The target is an ATPase from Rhodobacterales.

Target sequence: MTRVRVLITGCSAGGKSTLLEELAHRGWATVSEPGRRVIAAERARDGDGYPWDNAERFAVACLEMAERDWQRAGDAVTFFDRGVVDAAFALRRIGRPAPGRAVLARCPYDRVILAPPWRALFEAKRDPERRHGFDEASVEFEDIAAGLAAMGQATDLLPRTTVNARADWVEKRLAAG

Starting binder sequence: MSELEKKFEDFKELLSILGSDETIDEFLKEMEKVNPDFAKLFRNYFSDDDDKREAAREFLANGDDPEVLEKFRAL

Co-folded model of the target and the binder:
Amino acid sequence: MTRVRVLITGCSAGGKSTLLEELAHRGWATVSEPGRRVIAAERARDGDGYPWDNAERFAVACLEMAERDWQRAGDAVTFFDRGVVDAAFALRRIGRPAPGRAVLARCPYDRVILAPPWRALFEAKRDPERRHGFDEASVEFEDIAAGLAAMGQATDLLPRTTVNARADWVEKRLAAG
Amino acid sequence: MSELEKKFEDFKELLSILGSDETIDEFLKEMEKVNPDFAKLFRNYFSDDDDKREAAREFLANGDDPEVLEKFRAL
């Protein structure tokens, strides 16, 4: 059995969720994003509390959850929908001390795949009730990419193509390496 | 920017970084069960609809004013 931990990260406008759904449909082990699970766990634990009024607590909870997810991953290939790196960047973003390379030393990923901003996909999926422009998604991507580079983490850029072709591409890269 | 607005901005930014639009949707869905005015306030504050955003900002500033509250709840 070959234990391989693959982080999929990048901007919110990059089609990451759809790729993770396709990989799960193909039978790969996937771990859903910490943000949604932390929100659900906080609701279950504290009937009147969500982390909305304490961004640092939310980011720390996401970091701790991502570390547990990394530790608990099984003996096969596992795809992570975001991870410890994303939580570290979130802490930095709100002006709090953030773990740097130490987070990757504790929780190394064998592969890191970046979902790039993709204007056509963004415009097709745009929620008219929300102000989140493509420029913001591009800044998110650049910040994540720069942060990973600063940590010395090699990355692969997800191609801008159909979800099936993206999943094929991911599988080919795992086989090659 | 008020302290509450900063909390909204910070938390929305973190949901985008640590999650996705689905993460924001799930948060609002769960919040609506316990505090529908807050869920609506959060949703409208970040809306692409100018009238909804203006009403949300007015509510944050003067929510005790019955006319502001009525306008906010109508949108």
């Amino acid at each position: 059995m070959t234990r391989v931990r693959v982080l999929i990260t990048g901007c919110s406008a990059g089609g990451k969720s759809t790729l993770l759904e396709e990989l799960a449909h193909r039978g790969w082990a996937t771990v859903s994003e910490p943000g949604r699970r932390v929100i659900a766990a906080e609701r279950a634990r504290d009937g009147d509390g969500y982390p909305w009024d304490n961004a640092e607590r939310f980011a720390v909870a996401c970091l701790e959850m991502a570390e547990r997810d990394w530790q608990r991953a099984g003996d096969a290939v596992t795809f992570f929908d975001r991870g410890v790196v994303d939580a570290a960047f979130a802490l930095r973003r709100i002006g709090r001390p953030a773990p740097g390379r130490a987070v990757l030393a504790r929780c190394p990923y064998d592969r890191v795949i970046l979902a790039p901003p993709w204007r056509a996909l963004f415009e097709a999926k745009r929620d008219p009730e929300r102000r989140h422009g493509f420029d913001e998604a591009s800044v998110e991507f650049e910040d994540i990419a720069a942060g990973l580079a600063a940590m010395g983490q090699a990355t692969d850029l997800l191609p801008r193509t159909t979800v099936n072709a993206r999943a094929d591409w991911v599988e080919k890269r795992l086989a090659a390496g | 920017m008020s302290e509450l607005e900063k909390k909204f901005e910070d938390f929305k930014e973190l949901l985008s970084i640590l999650g996705s639009d689905e993460t924001i949707d799930e948060f609002l869905k769960e919040m609506e069960k316990v505090n529908p005015d807050f869920a609506k306030l959060f949703r409208n504050y970040f809306s692409d609809d100018d009238d909804k955003r203006e009403a949300a900002r007015e509510f944050l500033a003067n929510g005790d004013d019955p006319e502001v509250l009525e306008k906010f709840r109508a949108l």

All structures and effects described here were computed, not measured, and each effect rests on how a predictive model rated the interface.

The first mutant combined F38→L, in the binder's third helix, with D48→E, in the loop after it, and left predicted binding essentially unchanged. Leucine lay against the target's W52 as phenylalanine had, and glutamate preserved the salt bridge to the target's R126, though not the contact with R131. Elsewhere, binder K7 gained a salt bridge to target D53 while binder D25 lost one to target R130. Each replacement apparently did much the same job as the original, and the starting design remained the current lead.

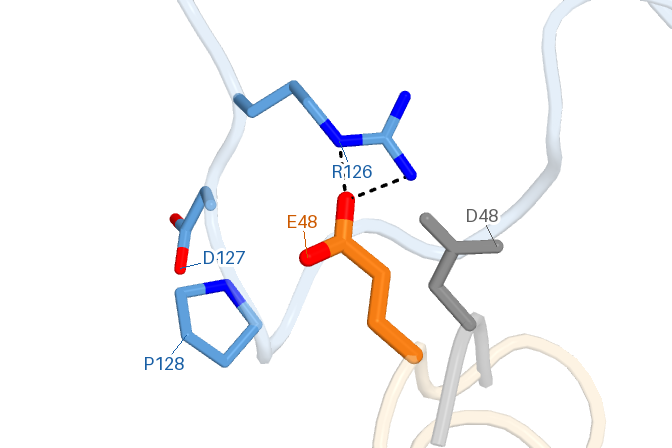
D48→E near target R126, D127 and P128, with the old binder laid onto the new pose; the old side chain is gray, the new one orange and the target's residues blue. Throughout, dashed lines are the polar contacts of just the one model drawn; the discussion ignores those that don't recur across predictions.

E30→Q, in the second helix, also made no appreciable predicted difference. The glutamate had only grazed the target's R43 and Y50, whereas glutamine rested against R43 and formed a hydrogen bond with it. In this pose a neutral amide seemed to serve as well as the acid, but it was not carried forward.

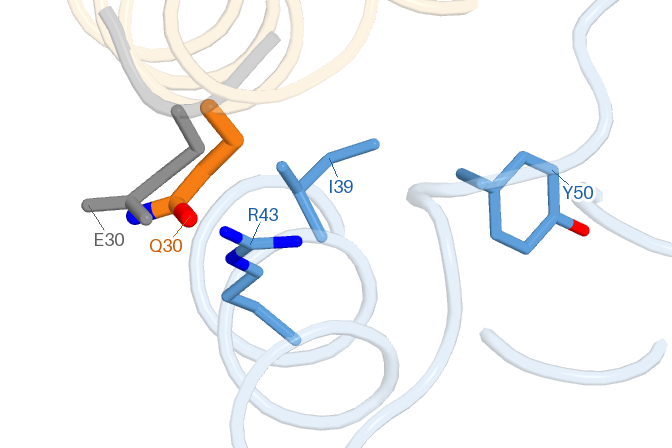
E30→Q with target I39, R43 and Y50.

L18→F, in the first helix, produced a large predicted gain. Leucine had occupied a mostly nonpolar pocket lined by the target's F58, A59, C62, D86, A87 and A90. The phenyl ring lay against F58, C62 and R82, and the binder shifted its pose, bringing its D10 against target A55 and I94 and pairing its K7 with target D53. A broad, flat ring suits aromatic and sulfur-bearing neighbors, so the gain may have come from the local fit, from the reseating of the helix, or from both. This mutant became the current lead.

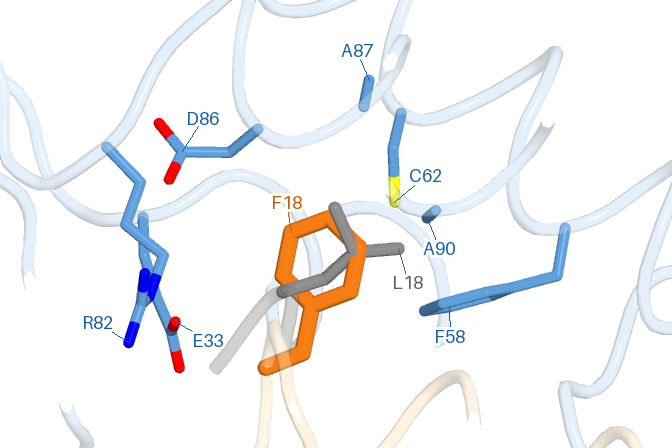
L18→F with target E33, F58, C62, R82, D86, A87 and A90.

Shortening a nearby first-helix side chain with L15→A was predicted to be neutral. In the current lead the leucine merely brushed the target's E140, and alanine made no lasting contact at all. The larger side chain evidently contributed little to this interface, and the substitution was not retained.

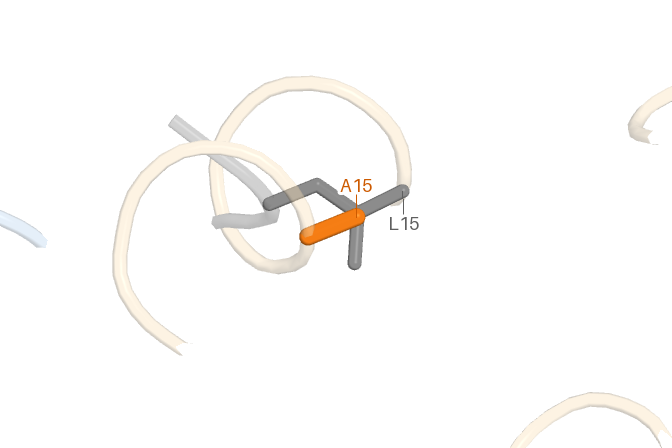
L15→A, with no target residue close enough to be drawn.

G19→Y, in the loop after the first helix, together with E26→I in the second helix, was predicted to impair binding. Tyrosine kept the backbone hydrogen bond to the target's S12 and added contacts with S12, H132 and E140, while isoleucine stayed against the target's R36. However, binder F18 lost contact with target R82, and binder D25 came close to the similarly charged target E129. The loop may have needed glycine's flexibility, or R36 may have favored an acidic neighbor; the pair could not distinguish these explanations.

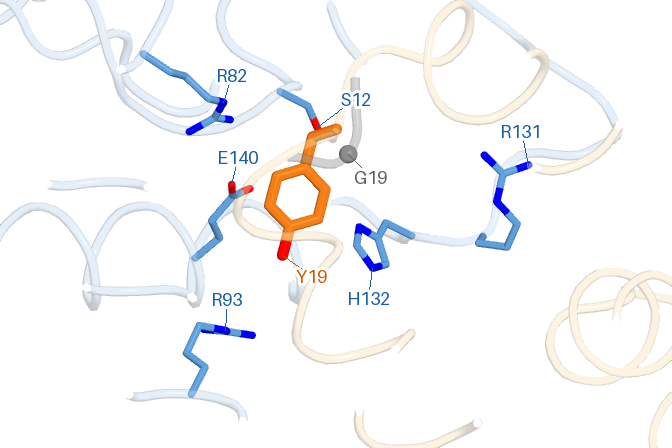
G19→Y with target S12, R82, R93, R131, H132 and E140.

A large predicted loss followed D10→I in the first helix. The aspartate had rested against the target's A55 and I94, which might seem to invite a hydrophobic side chain, yet the isoleucine mutant could not be placed on the target reliably. The contacts did not explain why.

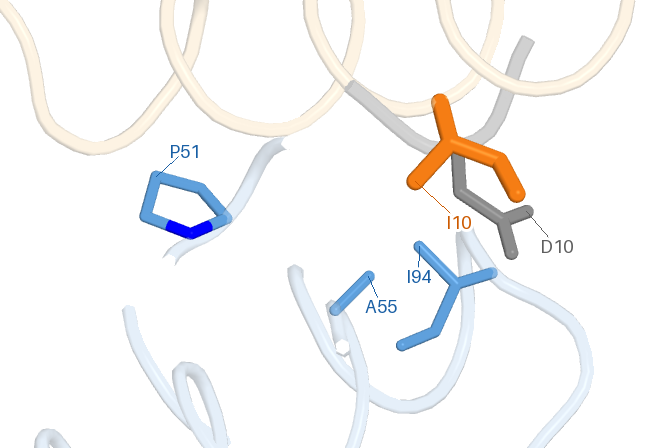
D10→I with target P51, A55 and I94.

The next mutant paired L15→K in the first helix with I24→Y in the second, and was predicted to impair binding severely. Lysine reached the target's H132 and formed a hydrogen bond with it, but tyrosine gave up the contact that isoleucine had made with target R131. The K7 salt bridge disappeared too, as did the contacts of binder L14 with target I94 and binder I17 with target D86. The first helix seems to have been disturbed, though neither substitution could be blamed alone.

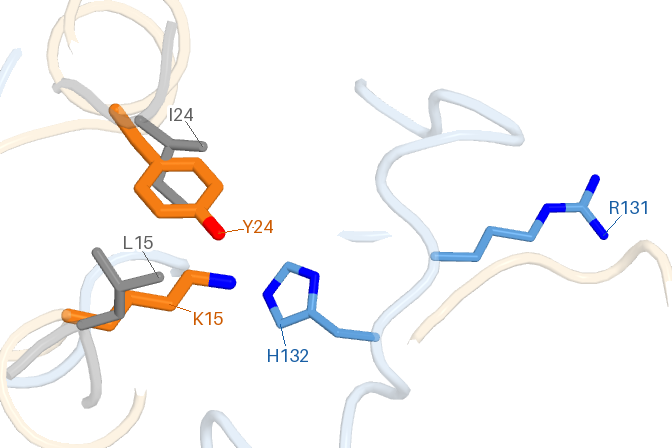
L15→K and I24→Y with target R131 and H132.

Reversing a charge in the second helix, E30→K, brought a large predicted loss. In the current lead's shifted pose, the glutamate formed a salt bridge with the target's R43 and lay against W52. With lysine, the model found no dependable binding arrangement. Repulsion from R43 was a plausible cause, consistent with the earlier tolerance of uncharged glutamine.

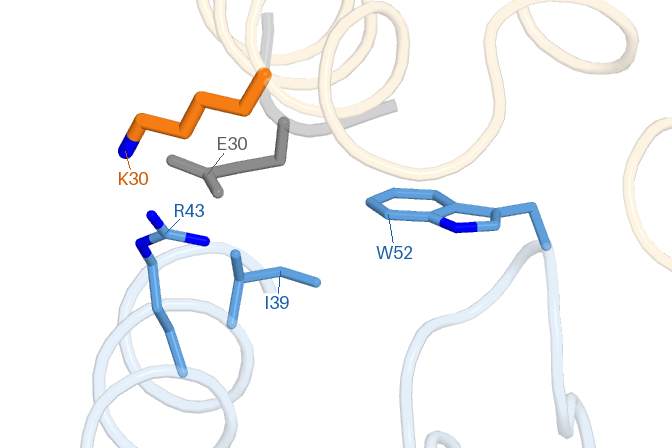
E30→K laid onto the earlier design's pose, with target I39, R43 and W52.

F38→I, in the third helix, was predicted to weaken binding. Isoleucine still touched the target's W52, but binder F18 moved from target R82 toward D86, A87 and A90, and binder T23 lost its hydrogen bond to target E33. Since leucine had been tolerated here in the first mutant, an aromatic ring did not appear essential. Isoleucine's branching close to the backbone may have fitted the helix or its surroundings less well.

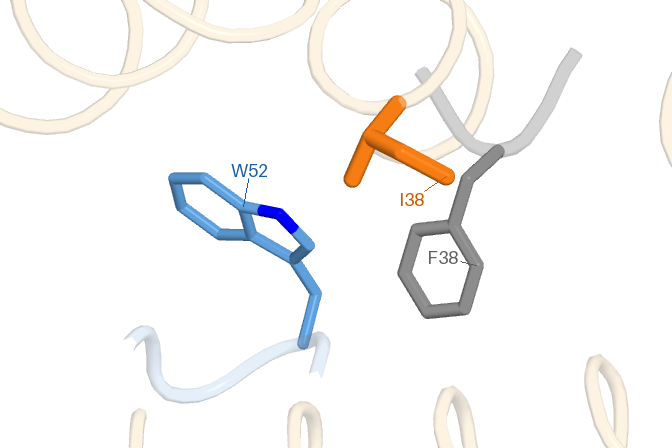
F38→I with target W52.

Introducing two aspartates, E13→D in the first helix and M31→D in the second, resulted in a large predicted loss. The shorter acid at position 13 still touched the target's R93 but no longer formed a salt bridge with it. At position 31, methionine's contact with target W52 vanished, as might be expected when a small charged group replaces a nonpolar chain beside an indole ring. The polar links made by binder K7 and T23 were also lost. Either substitution could have been responsible.

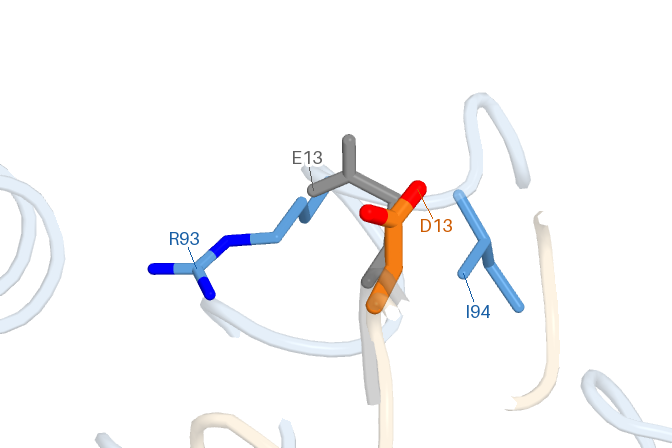
E13→D with target R93 and I94.

For S16→W in the first helix with F38→R in the third, the outcome was a predicted loss. Tryptophan spread across the target's H132, E136 and E140 but forfeited serine's hydrogen bond to R93. Arginine exchanged nonpolar contact with target W52 for a hydrogen bond to its backbone and a salt bridge to target D53, while binder K7 lost its own bridge to D53. The new charge pair thus seemed only to replace an existing one, and the current lead stood.

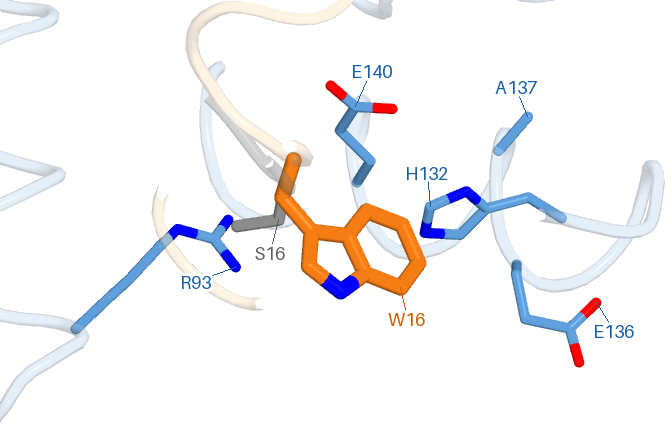
S16→W with target R93, H132, E136, A137 and E140.

M31→L, in the second helix, was predicted to improve binding. Leucine lay against the target's W52 just as methionine had, while binder F18 added a contact with target A87 and binder F27 one with target G35. Being less flexible than methionine and well suited to a helix, leucine may have steadied the nonpolar surface that aspartate would have disrupted. This mutant became the current lead.

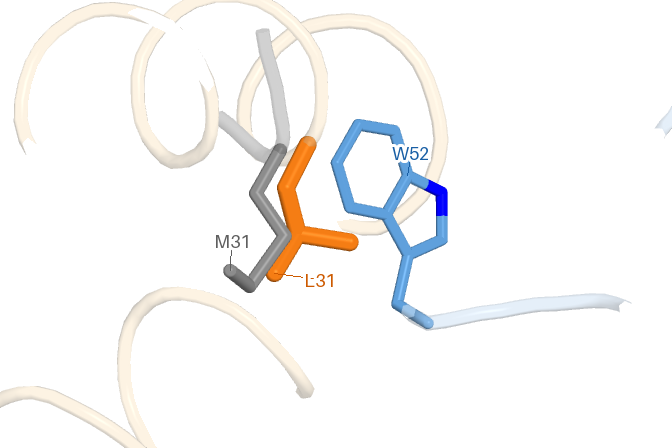
M31→L with target W52.

With I17→E, in the first helix, came a large predicted loss. Isoleucine had nestled among the target's D86, F89, A90 and R93, with its backbone hydrogen-bonded to R82. Glutamate kept that bond and even gained a salt bridge to R93, but it placed a negative charge near D86. That repulsion, along with the cost of stripping water from a carboxylate in a partly nonpolar site, probably outweighed the new attraction.

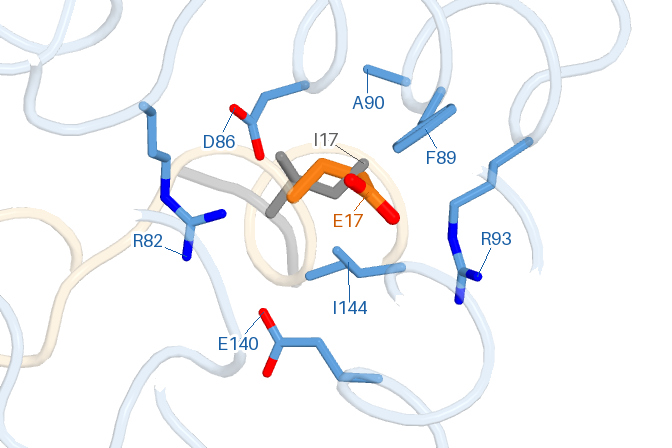
I17→E with target R82, D86, F89, A90, R93, E140 and I144.

E13→N and S16→A, both in the first helix, together yielded a predicted gain. In the current lead, E13 had simply leaned on the target's R93, whereas asparagine formed hydrogen bonds involving both the backbone and the side chain of that arginine. Alanine gave up serine's hydrogen bond to R93 but lay against it and E140, and binder L14 regained contact with target A90. An amide can donate as well as accept hydrogen bonds, which may explain why it suited a position where the similarly sized aspartate had accompanied a loss. Neither substitution was tested alone, and both entered the current lead.

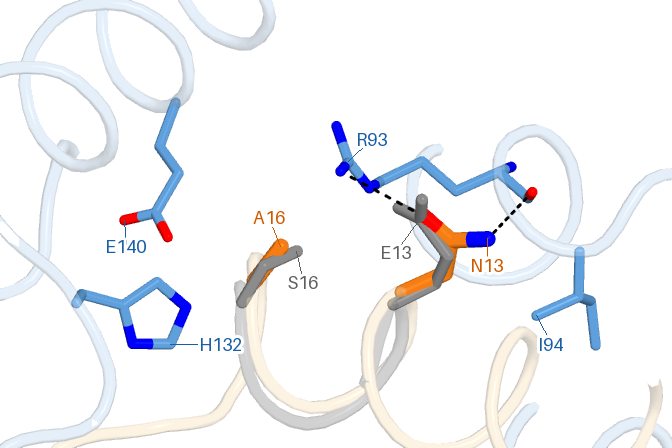
E13→N and S16→A with target R93, I94, H132 and E140.

E30→H, in the second helix, was predicted to impair binding. Histidine touched the target's R43, Y50 and W52 and formed a hydrogen bond with Y50, but the salt bridge to R43 was gone, and binder F27 drew away from target G35 and R36. As glutamine had been tolerated in the starting design, the missing charge may not have been the whole cause; the rigid ring may also have displaced the helix. E30 was kept.

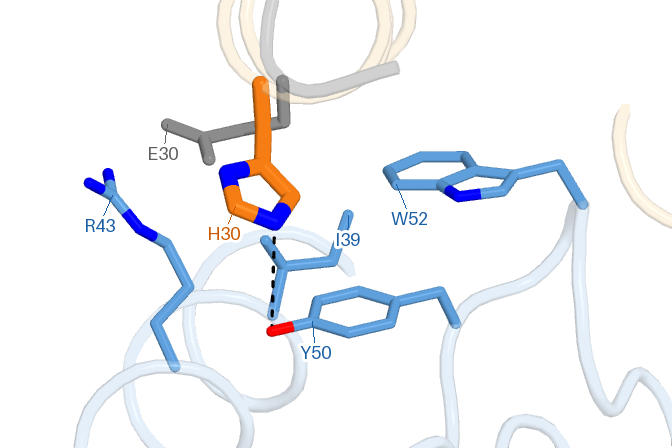
E30→H with target I39, R43, Y50 and W52.

The best design overall carried E13→N, S16→A, L18→F and M31→L. Its interface was modelled with confidence and showed a large predicted gain over the starting design.

Final binder sequence: MSELEKKFEDFKNLLAIFGSDETIDEFLKELEKVNPDFAKLFRNYFSDDDDKREAAREFLANGDDPEVLEKFRAL

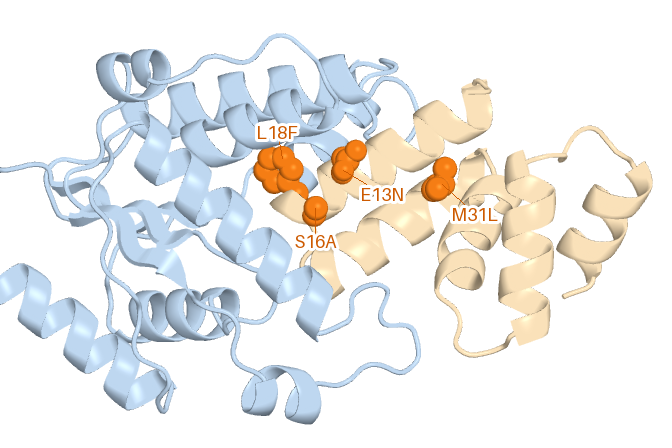
The whole final complex, with the target pale blue, the binder pale orange and the side chains that differ from the start shown as orange spheres.

For this target, the predictions favored a nonpolar core carried mainly by the binder's first two helices. They preferred phenylalanine at binder position 18, against target F58, C62 and R82, and isoleucine at 17, beside target F89 and A90, with binder L14 contacting target A55, F58, A90 and I94. Around the target's W52 they favored leucine at binder position 31 and phenylalanine, or possibly leucine, at 38, alongside the untested F11 and F27.

At the polar rim, they favored binder N13 and A16 together against target R93, retention of binder D10, and glutamate at 30 facing target R43. Binder K7, T23 and E26 paired with target D53, E33 and R36, respectively, while position 15 needed no large side chain. The predictions argued against an acid at binder position 17, lysine or histidine at 30, and isoleucine at 10 or 38. Less certainly, because these came in pairs, they disfavored charges at 31 or 38 and bulky aromatics at 16, 19 or 24, even where such substitutions added contacts.